# Mutating a nanobody against a Sharpea thioredoxin-like protein

The target is a thioredoxin-like fold domain-containing protein from Sharpea.

Target sequence: MKKITWFYMNGCPYCRNGEKAFDEILKEHPEYKAIPISKVDERKEVAFANAHDYYYVPTLYLDEEKAYECSPQDHFDDIKQHFEEVLKKAFE

Starting nanobody, numbered sequentially along the chain: QLQLVESGGGLVQAGGSMRLSCAASRNIDDMRIGWHRQAPGKQRELVAKIYREYAKYADSVKGRFTISRDNTKNTVYLQMNSLKVEDTAVYYCAARDGSSYPLYWGQGTQVTVSS

The two are predicted to dock like this:
Amino acid sequence: MKKITWFYMNGCPYCRNGEKAFDEILKEHPEYKAIPISKVDERKEVAFANAHDYYYVPTLYLDEEKAYECSPQDHFDDIKQHFEEVLKKAFE
Amino acid sequence: QLQLVESGGGLVQAGGSMRLSCAASRNIDDMRIGWHRQAPGKQRELVAKIYREYAKYADSVKGRFTISRDNTKNTVYLQMNSLKVEDTAVYYCAARDGSSYPLYWGQGTQVTVSS
Repeated sequence: MKKITWFYMNGCPYCRNGEKAFDEILKEHPEYKAIPISKVDERKEVAFANAHDYYYVPTLYLDEEKAYECSPQDHFDDIKQHFEEVLKKAFE
Repeated sequence: QLQLVESGGGLVQAGGSMRLSCAASRNIDDMRIGWHRQAPGKQRELVAKIYREYAKYADSVKGRFTISRDNTKNTVYLQMNSLKVEDTAVYYCAARDGSSYPLYWGQGTQVTVSS
């Protein structure tokens, strides 16, 4: 299994949608609980977050490669679809 | 409603130095700000970015370029030393404000390094 690094920021509506989408995906795919996920608060772990090449949150890395960076145009269903794609790749 | 204006570009000989500026229309204290470049026929690439006191550089510019900021002037700088012909590009400033909403881009400034 590959590791997911999940960059987020408190107070971000897109990050709130990411959390909700993740909860829904885990209900649909309980086996994804086995995926190693490191959640990183970009305002607390500033040096680590800034070492990665992203601007928007939520952003998901699959091992050392950026797999999804949220866009301002992403609605809940878009965020969920991308989260699900990354979780599937990590689990495979 | 963030305006970014790049300046300081121009023609410079290889081995020379140049400083780019990115002036923001408002306070930048908690913004993630980066310099990107796009050479003819190539994709835009991150050169350097800064958030608070933490800077990150592309491998191709480490040790030659320095990103810094002056929050009293709402300005971010890119000091470029030991310039190479392959550094020739349009340089863009980009910023995301602290609300994590849209990424703002400047219009770019041309840097041409002649041998």

All structures and binding effects are computed rather than measured.

## L103A

L103A shortens a CDR3 leucine whose contacts are unknown, since the starting nanobody cannot be placed reliably. The mutation is predicted to be beneficial, and the variant becomes the incumbent, the best design so far. A103 grazes target Y55 and Y56, so leucine may have crowded these rings.

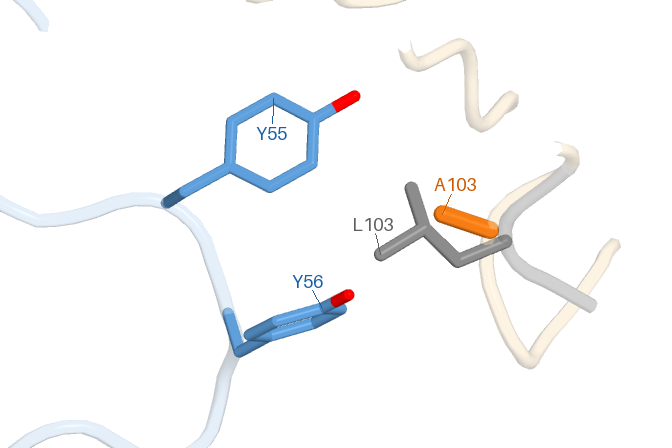
L103A near target Y55 and Y56 (blue), with the old side chain (gray) overlaid on the new (orange). These views use one predicted model apiece and draw its polar contacts as dashes; the text goes by what most predictions agree on, which may be fewer bonds.

## K49H + K56T + R96Y

In CDR2, K49 lies against target N50 and hydrogen-bonds to the target backbone at H52 and Y54, while K56 touches target A51 and H52. CDR3's R96 forms a salt bridge with target E42 and engages Y55. Predicted affinity is far lower with these residues replaced, and the incumbent stays. No reliable pose emerges, perhaps because the replacements cannot reproduce those polar bonds.

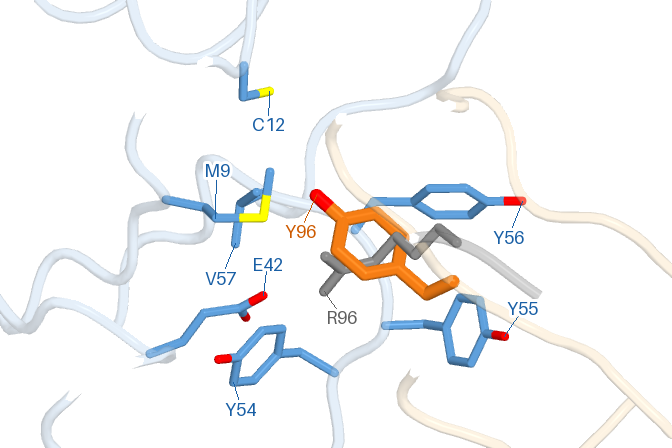
R96Y with target E42, Y55 and their neighbours.

## K56Y

K56Y replaces the CDR2 lysine beside target A51 and H52. It is predicted to be neutral and is not kept. The ring extends its packing to target D53, without evident benefit.

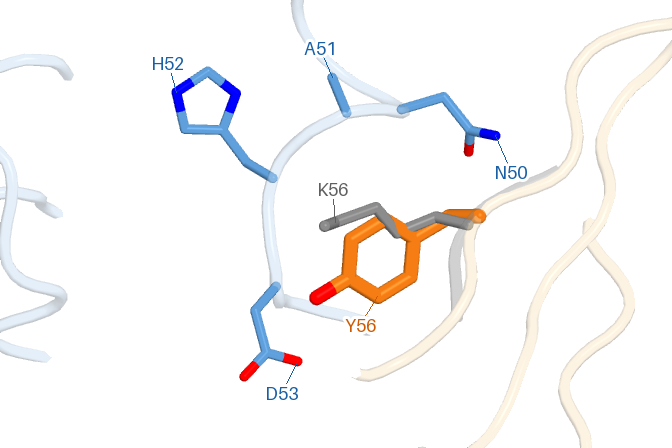
K56Y beside target N50 through D53.

## I33T + R52N + Y54F

CDR1's I33 brushes target Y55. In CDR2, R52 skims target R43 and V46, while binder Y54 rests on target V46, A47 and N50. The combination is expected to hurt and is discarded. The pose becomes uncertain, leaving the cause unresolved.

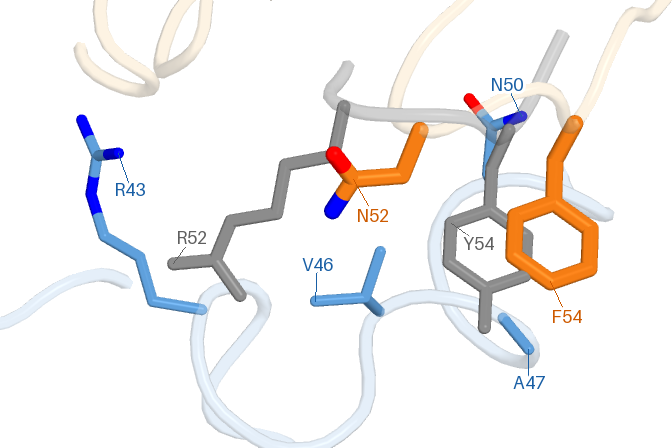
Y54F and R52N near target R43, V46, A47 and N50.

## R32I + A94V + A95I

CDR1's R32 bonds to target E42, N50 and Y55, and the backbones of CDR3's A94 and A95 hydrogen-bond to that same tyrosine. With branched hydrophobic residues here, predicted affinity is about unchanged, and the incumbent remains. I32 trades the E42 and N50 bonds for packing against Y55, V94 preserves its contacts, and I95 loses its hydrogen bond. Gains and losses may cancel.

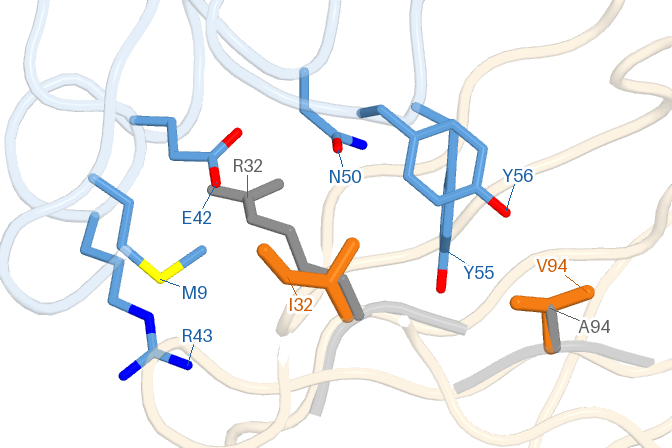
R32I and A94V with target E42, N50 and Y55.

## R32L + I33M + K56Y

This variant replaces binder R32, which bonds to target E42, N50 and Y55, its lightly engaged neighbour I33, and K56, beside target A51 and H52. It is far superior by the score and becomes the incumbent.

L32 packs against target Y55 and retains the backbone hydrogen bond, M33 makes no lasting contact, and binder Y56 reaches target D53. Because K56Y alone is predicted to be neutral, the CDR1 pair probably contributes, perhaps by giving Y55 a nonpolar neighbour.

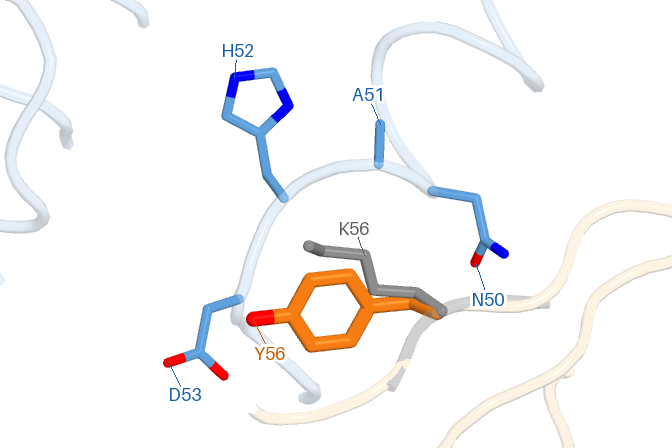
K56Y with target A51, H52 and D53.

## A95V

A95V enlarges a CDR3 residue whose backbone hydrogen-bonds to target Y55. It is predicted to be strongly deleterious and is dropped. The bond survives, so the contacts do not explain the loss.

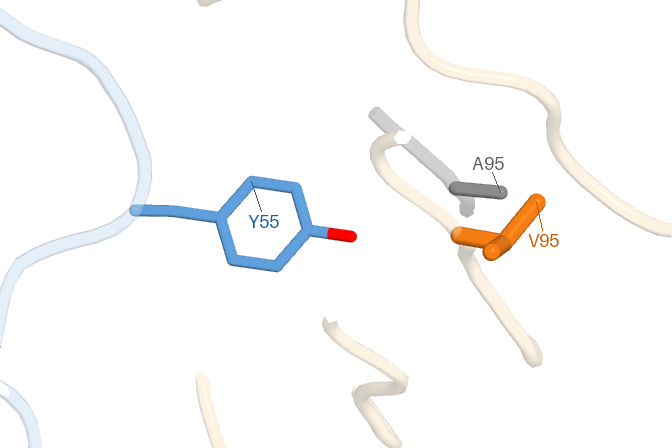
A95V beside target Y55.

## G98M

G98M adds a side chain where CDR3 only grazes target M9, G11 and R43. Predicted affinity is much higher, making this the new incumbent.

M98 packs against target E42, and its backbone hydrogen-bonds to R43. Binder Y101 shifts from target Y56 onto M9 and P13, R96 gains a backbone bond to target Y55, and binder Y51 releases R43. The benefit may therefore come from resettling the loop as well as from methionine's own packing.

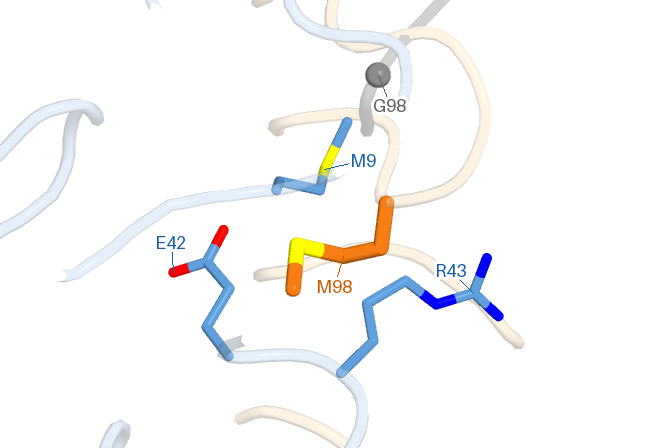
G98M near target M9, E42 and R43, with the old binder overlaid on the new pose.

## L32R

L32R restores arginine where CDR1's leucine lies against target Y55. The reversion is expected to hurt greatly, so leucine stays. Arginine regains its bonds to target E42 and N50 and still contacts Y55, but binder A95 loses its hydrogen bond to that tyrosine. A salt bridge may not repay the cost of removing a charged group from water.

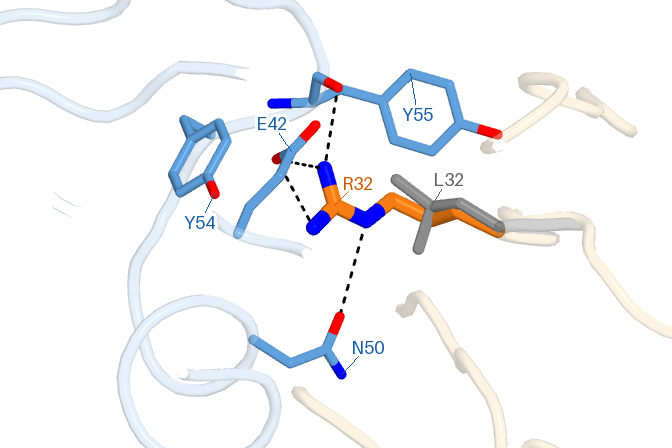
L32R with target E42, N50, Y54 and Y55.

## Y101W

CDR3's Y101 nestles among target M9, C12, P13, Y14 and V57, hydrogen-bonding to the V57 backbone. Tryptophan here is far inferior by the score and is rejected. It packs only against target Y14 and Y56, suggesting that a larger ring without the hydroxyl fits this site poorly.

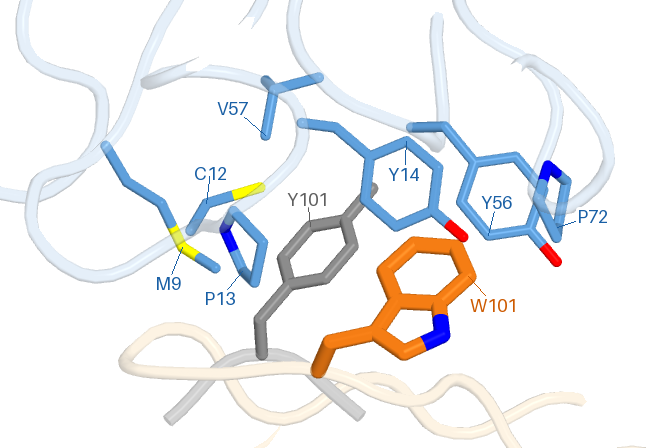
Y101W among target M9, C12, P13, Y14, Y56 and V57.

## D30R + R96S + S99T

CDR1's D30 pairs with target R43. In CDR3, R96 holds target E42 and Y55, while S99 skims target M9, N10 and R43. Predicted affinity is much lower for this variant, and the incumbent stands. The salt bridges disappear, and binder M98 moves from target E42 to M9. Lost charge pairing is a plausible cause, though no mutation is isolated.

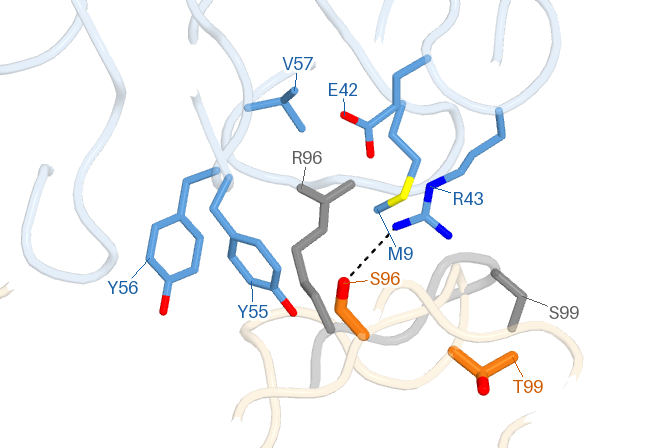
R96S and S99T near target M9, E42, R43 and Y55.

## G34Y + K49M + R96K

CDR1's G34 lightly contacts target Y55, CDR2's K49 bonds to the target backbone, and CDR3's R96 engages target E42 and Y55. Together the mutations are predicted to be highly deleterious, and none is kept. Without a dependable pose, crowding by Y34 and lost hydrogen bonds remain only possibilities.

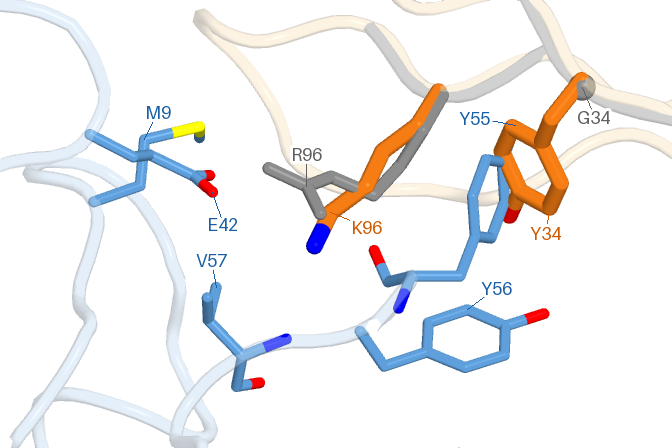
R96K and G34Y overlaid on the earlier pose, near target E42 and Y55.

## D30N + M98R + Y101M

Binder D30 pairs with target R43, M98 rests on target E42, and Y101 occupies the site around target P13 and V57. Replacing them is expected to hurt badly, so the incumbent is retained. R98 gains a salt bridge to E42, but N30 disengages and M101 packs only against target Y14 and Y56. The losses apparently outweigh the new pairing.

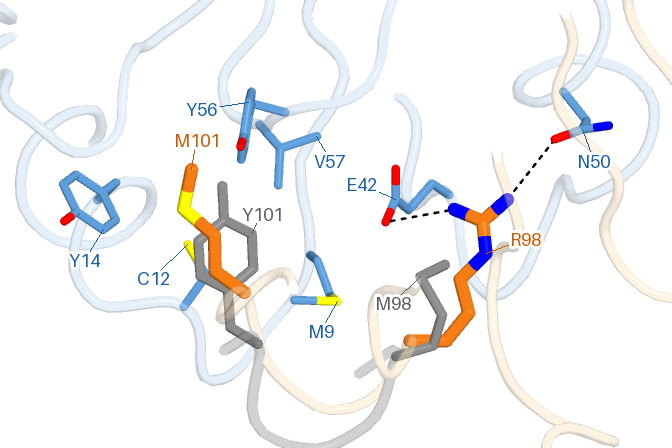
Y101M and M98R with target Y14, E42, Y56 and V57.

## S99P

S99P alters a CDR3 serine in glancing contact with target M9, N10 and R43. By the score, the variant is far inferior, and serine stays. Proline makes no stable contact, and neighbouring M98 loses its hold on target E42 and R43. Proline's restricted backbone probably reshapes the loop.

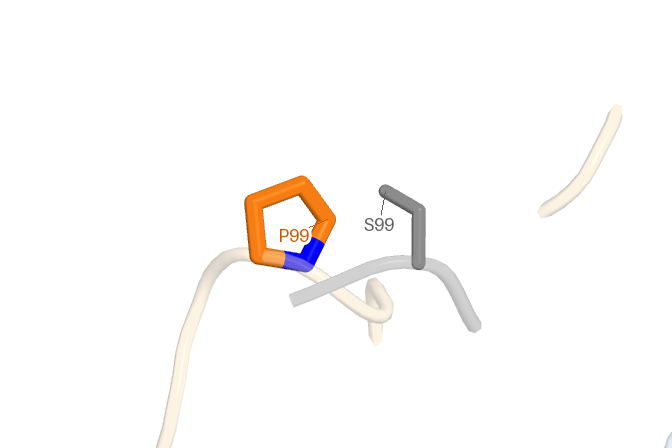
S99P, with the old binder overlaid on the new pose.

## Y101L

Y101L removes the CDR3 ring lodged among target M9, C12, P13, Y14 and V57. Predicted affinity is sharply lower, and the mutation is discarded. Leucine finds no steady partner, and framework W105 stops packing against target Y56. Hydrophobicity alone seems insufficient here.

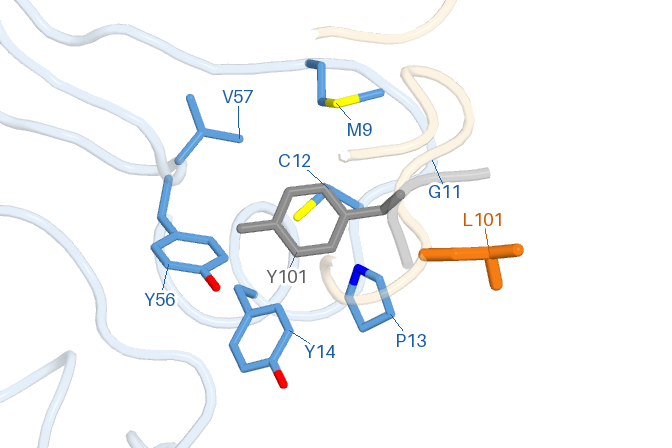
Y101L with target M9, C12, P13, Y14 and V57.

## L32E

L32E puts an acid where CDR1's leucine meets target Y55. It is predicted to be severely deleterious and is not adopted. The nanobody can no longer be placed with confidence. Taken with L32R, this suggests that either charge suits the position poorly.

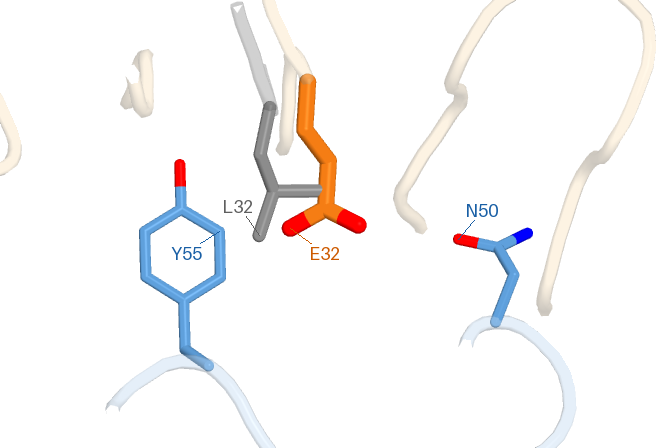
L32E near target N50 and Y55.

## D30A + A55T + Y56M

CDR1's D30 pairs with target R43. In CDR2, A55 brushes target N50, and binder Y56 covers target A51, H52 and D53. The variant is inferior by the score and is set aside. T55 still only brushes N50, but the salt bridge vanishes, M56 misses H52, and binder Y101 leaves target P13. Any of these losses could contribute.

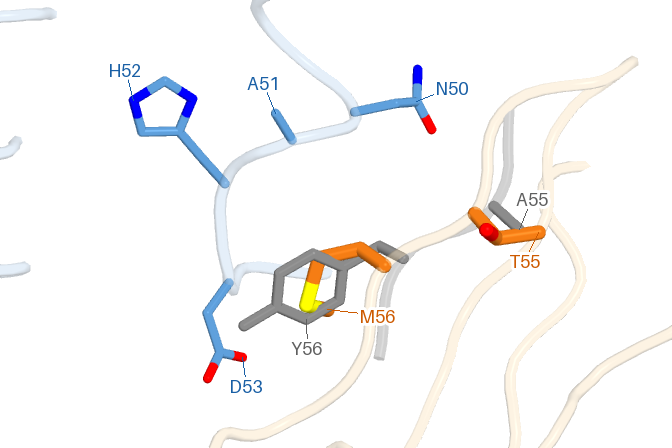
Y56M and A55T beside target N50 through D53.

## M98F + Y101T + A103L

Within CDR3, M98 contacts target E42 and R43, Y101 bonds to target V57, and A103 now lies against target Y56. These mutations are expected to hurt greatly, leaving the incumbent in place. No trustworthy pose results. Losing the tyrosine and restoring bulk at 103 are both plausible causes, given the single mutations at those positions.

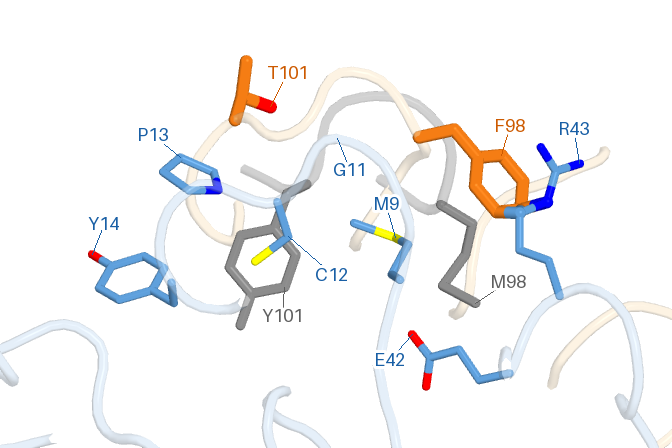
Y101T and M98F near target M9, P13, Y14, E42 and R43.

## R32L + I33M + K56Y + G98M + L103A

The best design overall carries these mutations, with a confidently modelled interface and far higher predicted affinity than the start.

Final sequence: QLQLVESGGGLVQAGGSMRLSCAASRNIDDMLMGWHRQAPGKQRELVAKIYREYAYYADSVKGRFTISRDNTKNTVYLQMNSLKVEDTAVYYCAARDMSSYPAYWGQGTQVTVSS

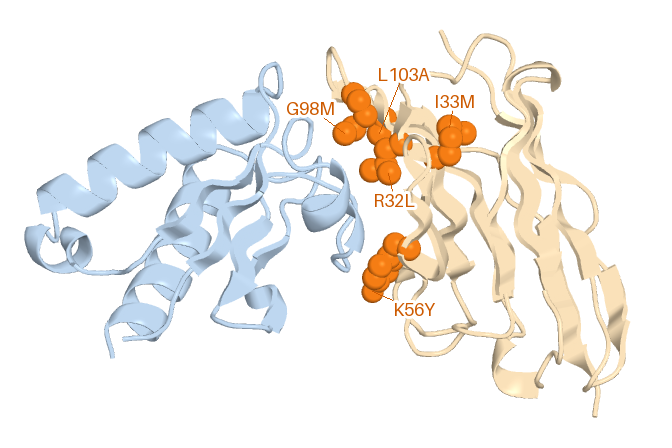
The whole complex, with the target pale blue, the binder pale orange and mutated side chains as orange spheres.

The predictions favor surrounding target Y55 with packing from binder L32, H36, A94 and R96, supported by backbone hydrogen bonds. They prefer nonpolar leucine at binder position 32, small alanines at 95 and 103, methionine at 98 against target E42, and tyrosine at 101, whose ring packs around target P13 while its hydroxyl reaches the V57 backbone.

Evidence from combined mutations also favors keeping binder D30 and R96 opposite target R43 and E42, binder K49 bonded to the target backbone, and binder Y54 against the target helix bearing V46 and N50. In the binder, the predictions disfavor charge at 32, added bulk at 95 or 103, proline at 99, and replacement of Y101.